Recognition of a phosphotransferase β-sheet by a nanobody

An exposed β-sheet poses a mixed chemical problem. Its backbone groups, hydrophobic side chains and charges lie close together, and a partner that covers them must compensate for the water it displaces. Here the site is a set of strands and adjoining loops on a phosphotransferase from Acetobacteraceae, possibly a single domain of it, and the binder is a nanobody.

Target sequence: MLTRDDILRHIPHQGASCLLDAATRWDETSLEATTRLHNVPANPYRVADHLPPITGIEMAMQAAALHGALTAHETRQGWLTSVRDVLIHCDRLDNPAWDSLTIIVTRKHQAHSGMIYDFTLTAPSAGLLLGGTGTVMLPTDKPS

Starting nanobody: EVQLLESGGGEVQPGGSLRLSCAASGFTVSDHYMSWYRQAPGKQREWVSTISISGTTAYAESVKGRFTISRDNAKNTLYLQMSSLRAEDTAVYYCAKPRSGRGTIVINPKLYWGQGTLVTVKP

All structures are modeled, and every statement about binding is a prediction from those models, not a measurement. Numbering runs sequentially along each chain and follows no antibody scheme. Residues belong to the nanobody unless assigned to the target. The baseline is the best design so far, beginning with the starting nanobody.

1. For the S100Y design, the interface is predicted to be weaker. In CDR3, S100 only grazes target L87, whereas tyrosine rests against it. However, the G103 backbone loses its hydrogen bond to target D85, suggesting that the ring fits at the expense of the nearby loop. Serine stays.

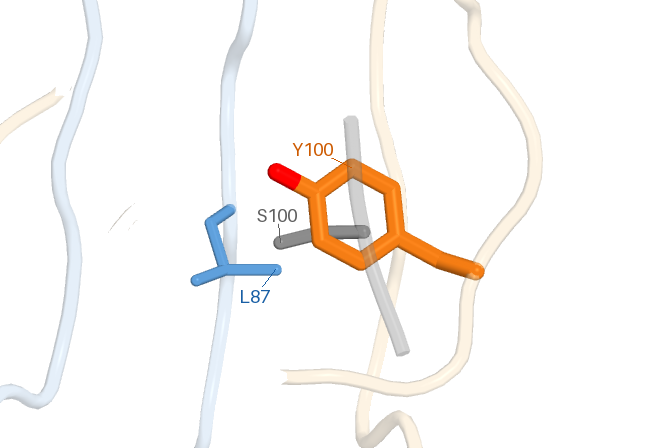
S100Y beside target L87, with the old side chain gray, the new one orange and target residues blue. Each close-up shows one of several predicted models, with close polar atoms joined by dashes; a bond that most other predictions lack is treated as absent in the text.

2. Of the baseline and the Y33I design, the better predicted binder is the baseline, by far. Y33 in CDR1 lies against target L87, L128 and G131 and hydrogen-bonds to the target backbone at D85 and G132. The isoleucine design yields no reliable pose, plausibly because a short aliphatic group supplies neither the ring's reach nor its hydroxyl.

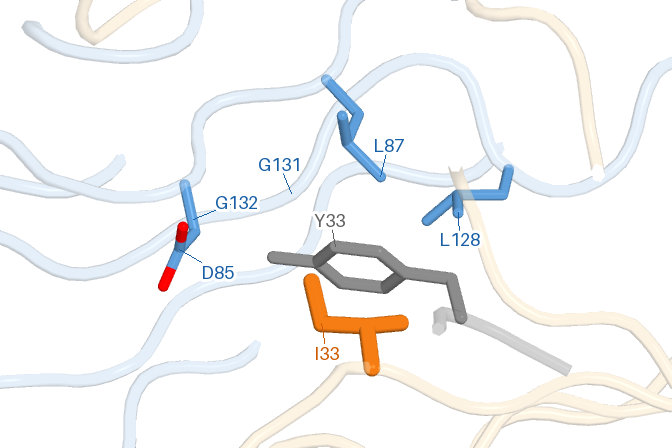
Y33I among target D85, L87, L128, G131 and G132.

3. Predicted affinity after T104R is improved, and this design becomes the baseline. T104 in CDR3 pairs its backbone with those of target D85 and V86. Arginine keeps only the V86 pairing, while T56 gains contact with target T106. These contacts do not clearly explain the gain, though longer-range attraction to the acidic target D85 may contribute.

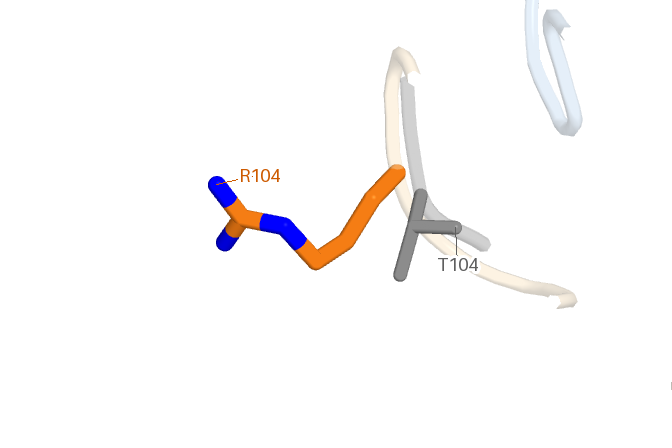
T104R, with no target residue near enough to show.

4. For the R104W design, modeled binding is weaker, so arginine remains. Tryptophan pairs with the target backbone at both D85 and V86. Elsewhere, Y37 loses a hydrogen bond to the backbone of target A126, E46 leaves target S125, and T56 leaves target T106. The bulky, neutral ring may alter how the nanobody sits.

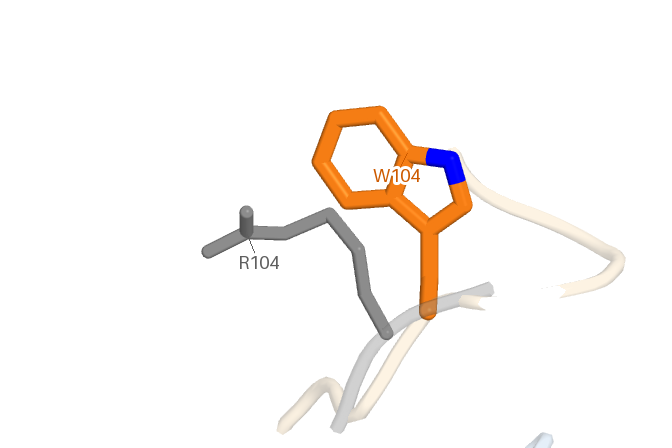
R104W, with no target residue within drawing range.

5. Between the baseline and the I105V design, the prediction favors neither. Both side chains at this CDR3 position rest on target V86, so the extra carbon of isoleucine appears dispensable. The baseline keeps I105.

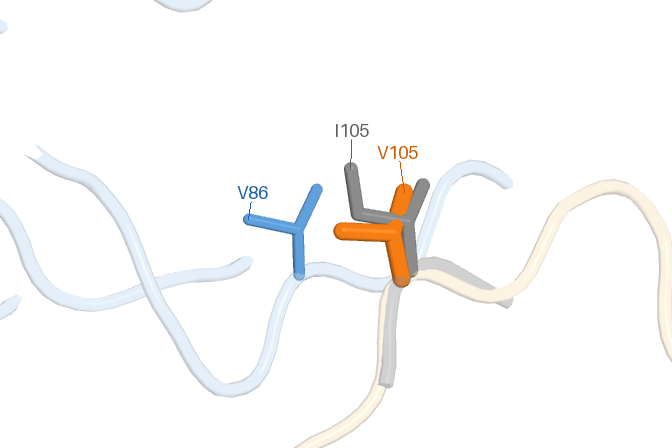
I105V against target V86.

6. Expected affinity after S54D is sharply reduced. S54 in CDR2 hydrogen-bonds to target D118 and, through its backbone, to target K108. The aspartate design cannot be placed with confidence, but repulsion between its carboxylate and target D118 is a likely cause. The mutation is dropped.

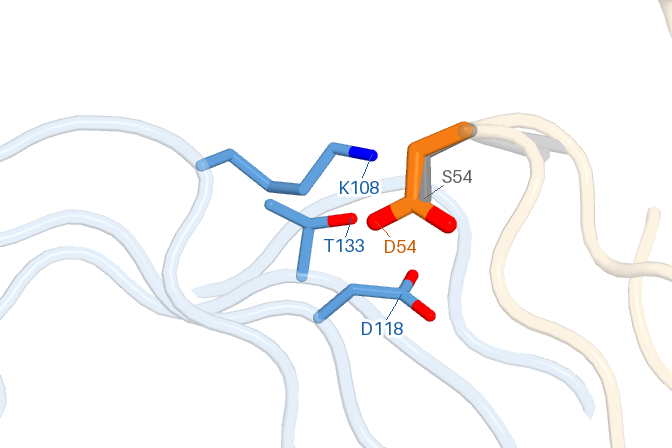
S54D laid onto the earlier design's pose, near target K108, D118 and T133.

7. For the P98Y design, the interface is predicted to be far stronger, and the mutation joins T104R in the baseline. Proline at this CDR3 position touches only target L87, while tyrosine spans target L87, H89 and L128. T50 also meets target L128, although T56 no longer rests on target T106. The broad ring probably covers a largely nonpolar patch that proline leaves partly open.

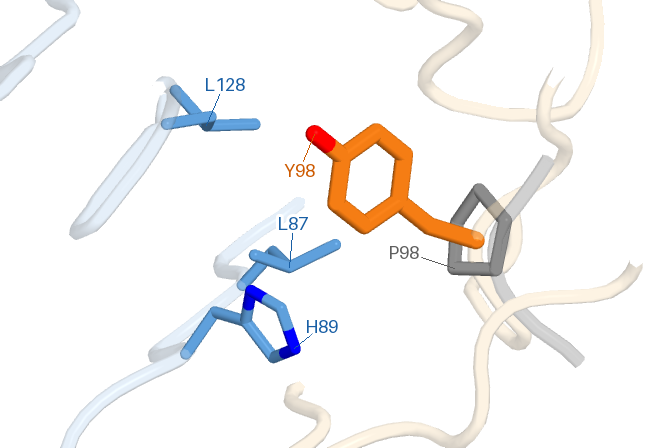
P98Y with target L87, H89 and L128.

8. Of the baseline and the I53H design, the baseline is expected to bind much better. Either side chain at this CDR2 position lies against target D85, but with histidine the neighboring S52 loses its hydrogen bond to target D118. The flat, polar ring may fit poorly where a branched hydrocarbon sits comfortably.

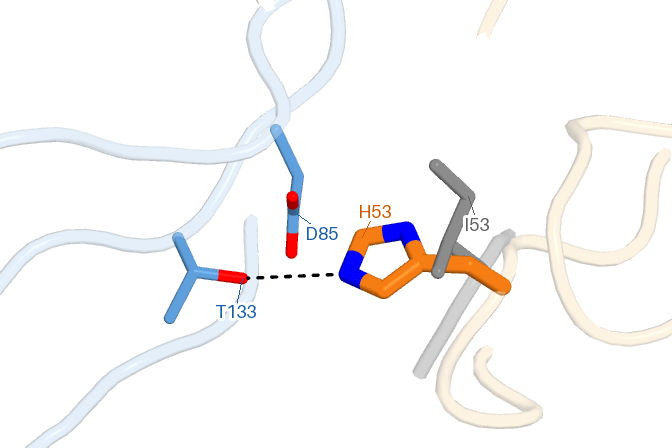
I53H beside target D85 and T133.

9. Computed affinity after R104K is essentially unchanged, and arginine is retained. In the current baseline, R104 pairs with the target backbone at D85 and V86. Lysine keeps the latter pairing, and T56 settles against target T106 and D118. The tie is consistent with a preference for a flexible cation at position 104.

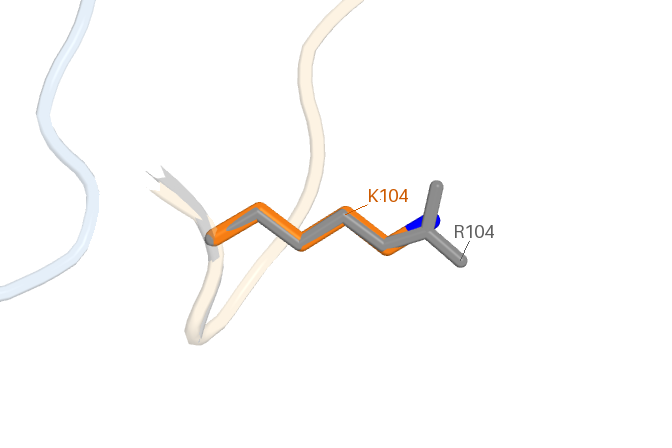
R104K, with no target residue close enough to appear.

10. For the T57F design, predicted binding is about the same. Threonine and phenylalanine alike make only glancing contact with target I104, so this CDR2 position seems too peripheral to profit from a larger hydrophobic group. T57 stays.

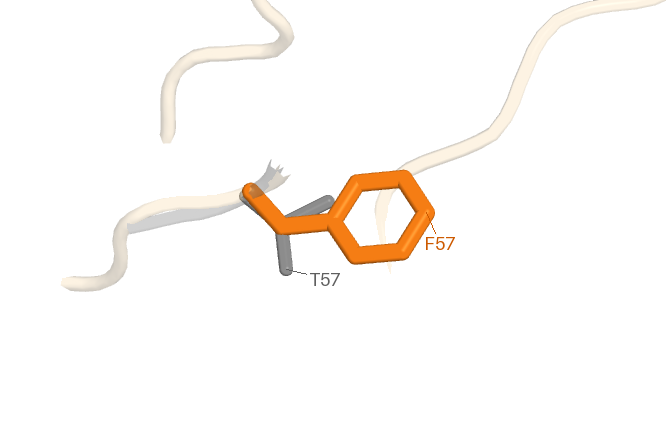
T57F, with no target residue near enough to draw.

11. Between the baseline and the I53R design, the prediction strongly favors the baseline. Arginine preserves the contact with target D85 and adds a salt bridge to it, so the contacts alone do not explain the loss. Taken with I53H, the result suggests that larger, polar groups cost more in crowding or desolvation here than they recover.

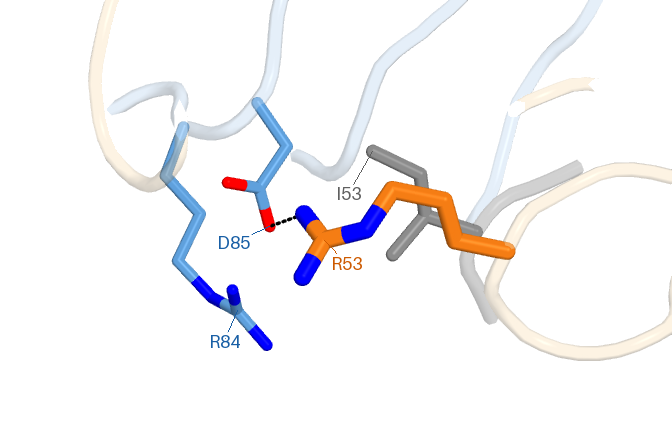
I53R near target R84 and D85.

12. Modeled affinity after T56H is little changed, and threonine remains. T56 in CDR2 hydrogen-bonds to target D118. Histidine instead bonds to target T106, T120 and the I104 backbone, and lies across target residues 104–106 and 118–120. Y33 gains a bond to the backbone of target G131. Against this, S52 loses its bond to target D118, and W47 and T50 part from target S125 and L128, respectively. Gains and losses apparently cancel.

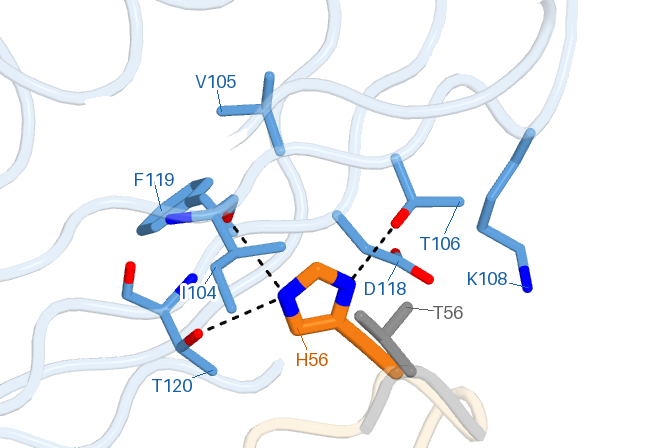
T56H among target I104, V105, T106, K108, D118, F119 and T120.

13. For the P109I design, the interface is predicted to hold about equally well. P109 in CDR3 rests on target L87 and H89, whereas isoleucine meets target C90, and S100 and V106 take up contact with target L87. N108 trades its hydrogen bonds to target C90 and D91 for one to target H89. The loop seems to rearrange without net benefit, and proline stays.

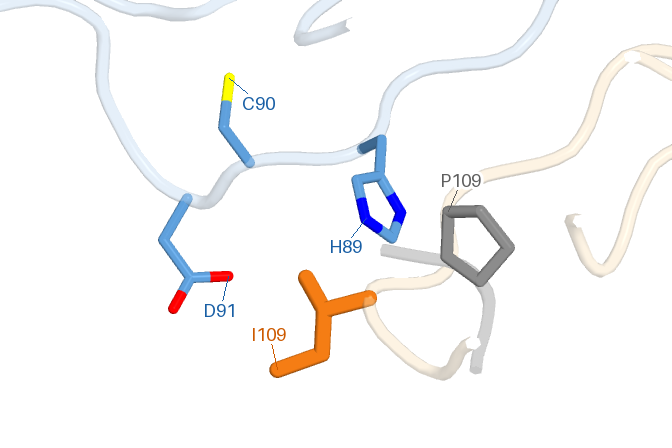
P109I near target H89, C90 and D91, with the old binder laid onto the new pose.

14. Of the baseline and the L111H design, the better modeled binder is the baseline. Both side chains at this CDR3 position touch target H89, but with histidine Y98 loses its own contact there. Added packing of T56 against target T106 and D118 does not appear to compensate. Leucine may be the better neighbor for the tyrosine ring.

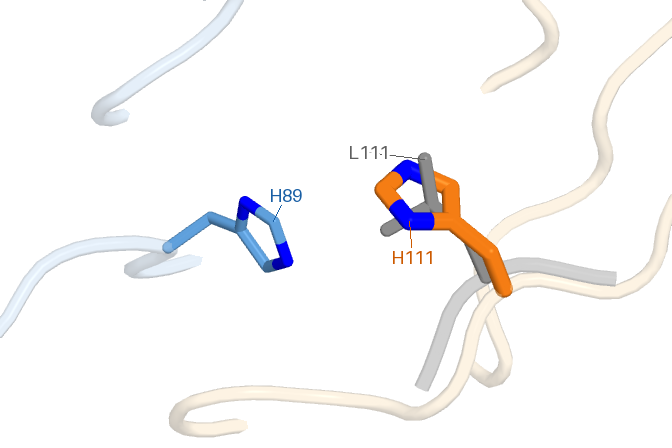
L111H beside target H89.

15. Predicted affinity after S54G is improved, and glycine enters the baseline. It gives up the serine hydrogen bond to target D118 but keeps the backbone bond to target K108. T56 now lies against target I104 and T120, and Y33 bonds to the backbone of target G131. Removing the side chain may let CDR2 settle closer, in keeping with the poor result for the larger, charged aspartate.

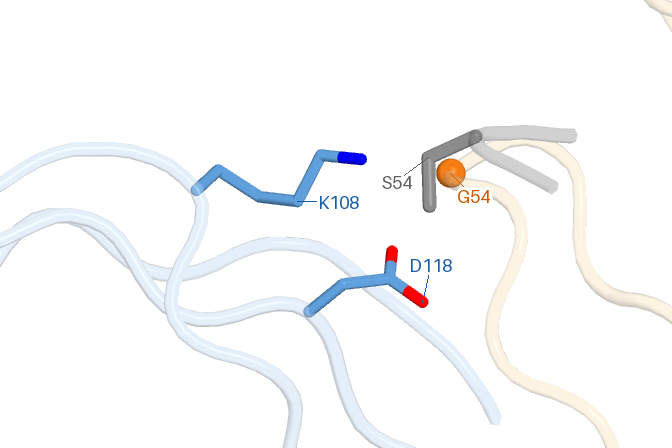
S54G with target K108 and D118.

16. For the T50F design, computed binding is far weaker, so threonine is kept. T50 in CDR2 touches target L128, and phenylalanine extends that contact to target T120 and T122. Yet Y33 loses its bond to target G131, which suggests that the ring wedges the surfaces apart.

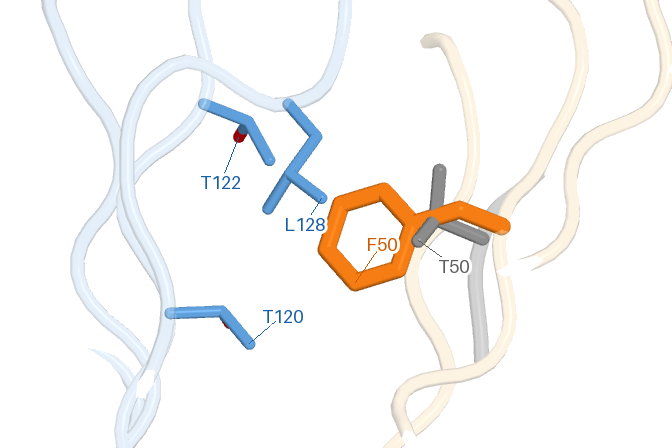
T50F against target T120, T122 and L128.

17. Of the baseline and the P109L design, neither is predicted to bind appreciably better. Leucine keeps contact with target H89 and exchanges target L87 for C90, while N108 again loses its bonds to target C90 and D91. S100 reaches target L87, R104 pairs with the backbone of target D85, and E61 approaches the like-charged target E32. These changes seem to balance, and proline remains.

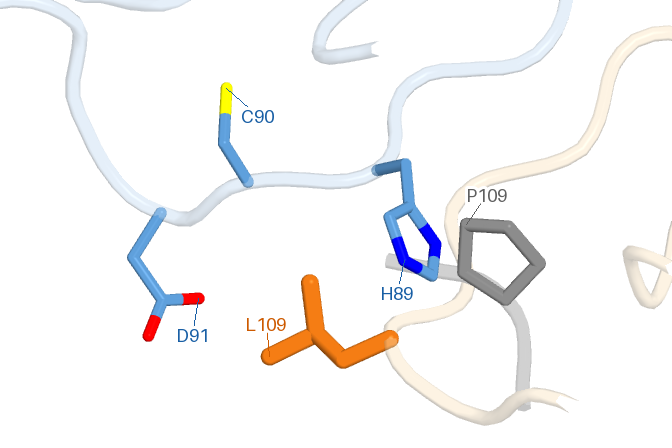
P109L near target H89, C90 and D91, with the old binder superposed on the new pose.

The best design carries S54G, P98Y and T104R. Its interface is modeled with confidence, and it is predicted to bind far better than the starting nanobody.

Final sequence: EVQLLESGGGEVQPGGSLRLSCAASGFTVSDHYMSWYRQAPGKQREWVSTISIGGTTAYAESVKGRFTISRDNAKNTLYLQMSSLRAEDTAVYYCAKYRSGRGRIVINPKLYWGQGTLVTVKP

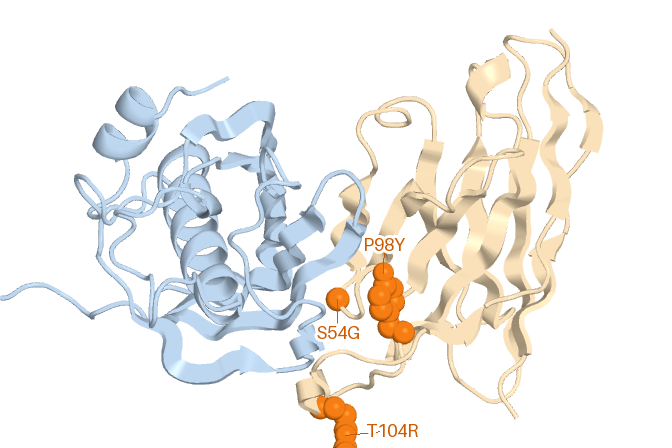
The final complex, with the target pale blue, the binder pale orange and the side chains that differ from the start as orange spheres.

The predictions favor a binder whose CDR3 pairs like an added strand, using the backbones of residues 104, 106 and 108 against target V86 and I88. Beside this pairing, they favor tyrosines at 33 and 98 over target L87 and L128, leucine at 111 against target H89, and arginine or lysine at 104. In CDR2 they favor compact residues: threonine at 50, isoleucine at 53 and glycine at 54, with S52 and T56 hydrogen-bonding to target D118. Positions 56, 57, 105 and 109 tolerate the mutations examined without gaining from them.

The models disfavor an acid at 54, larger polar groups at 53, isoleucine at 33, histidine at 111, and aromatic bulk at 50, 100 or 104. An added contact, even a salt bridge, does not ensure better predicted binding, and it is best judged together with what the neighboring residues lose.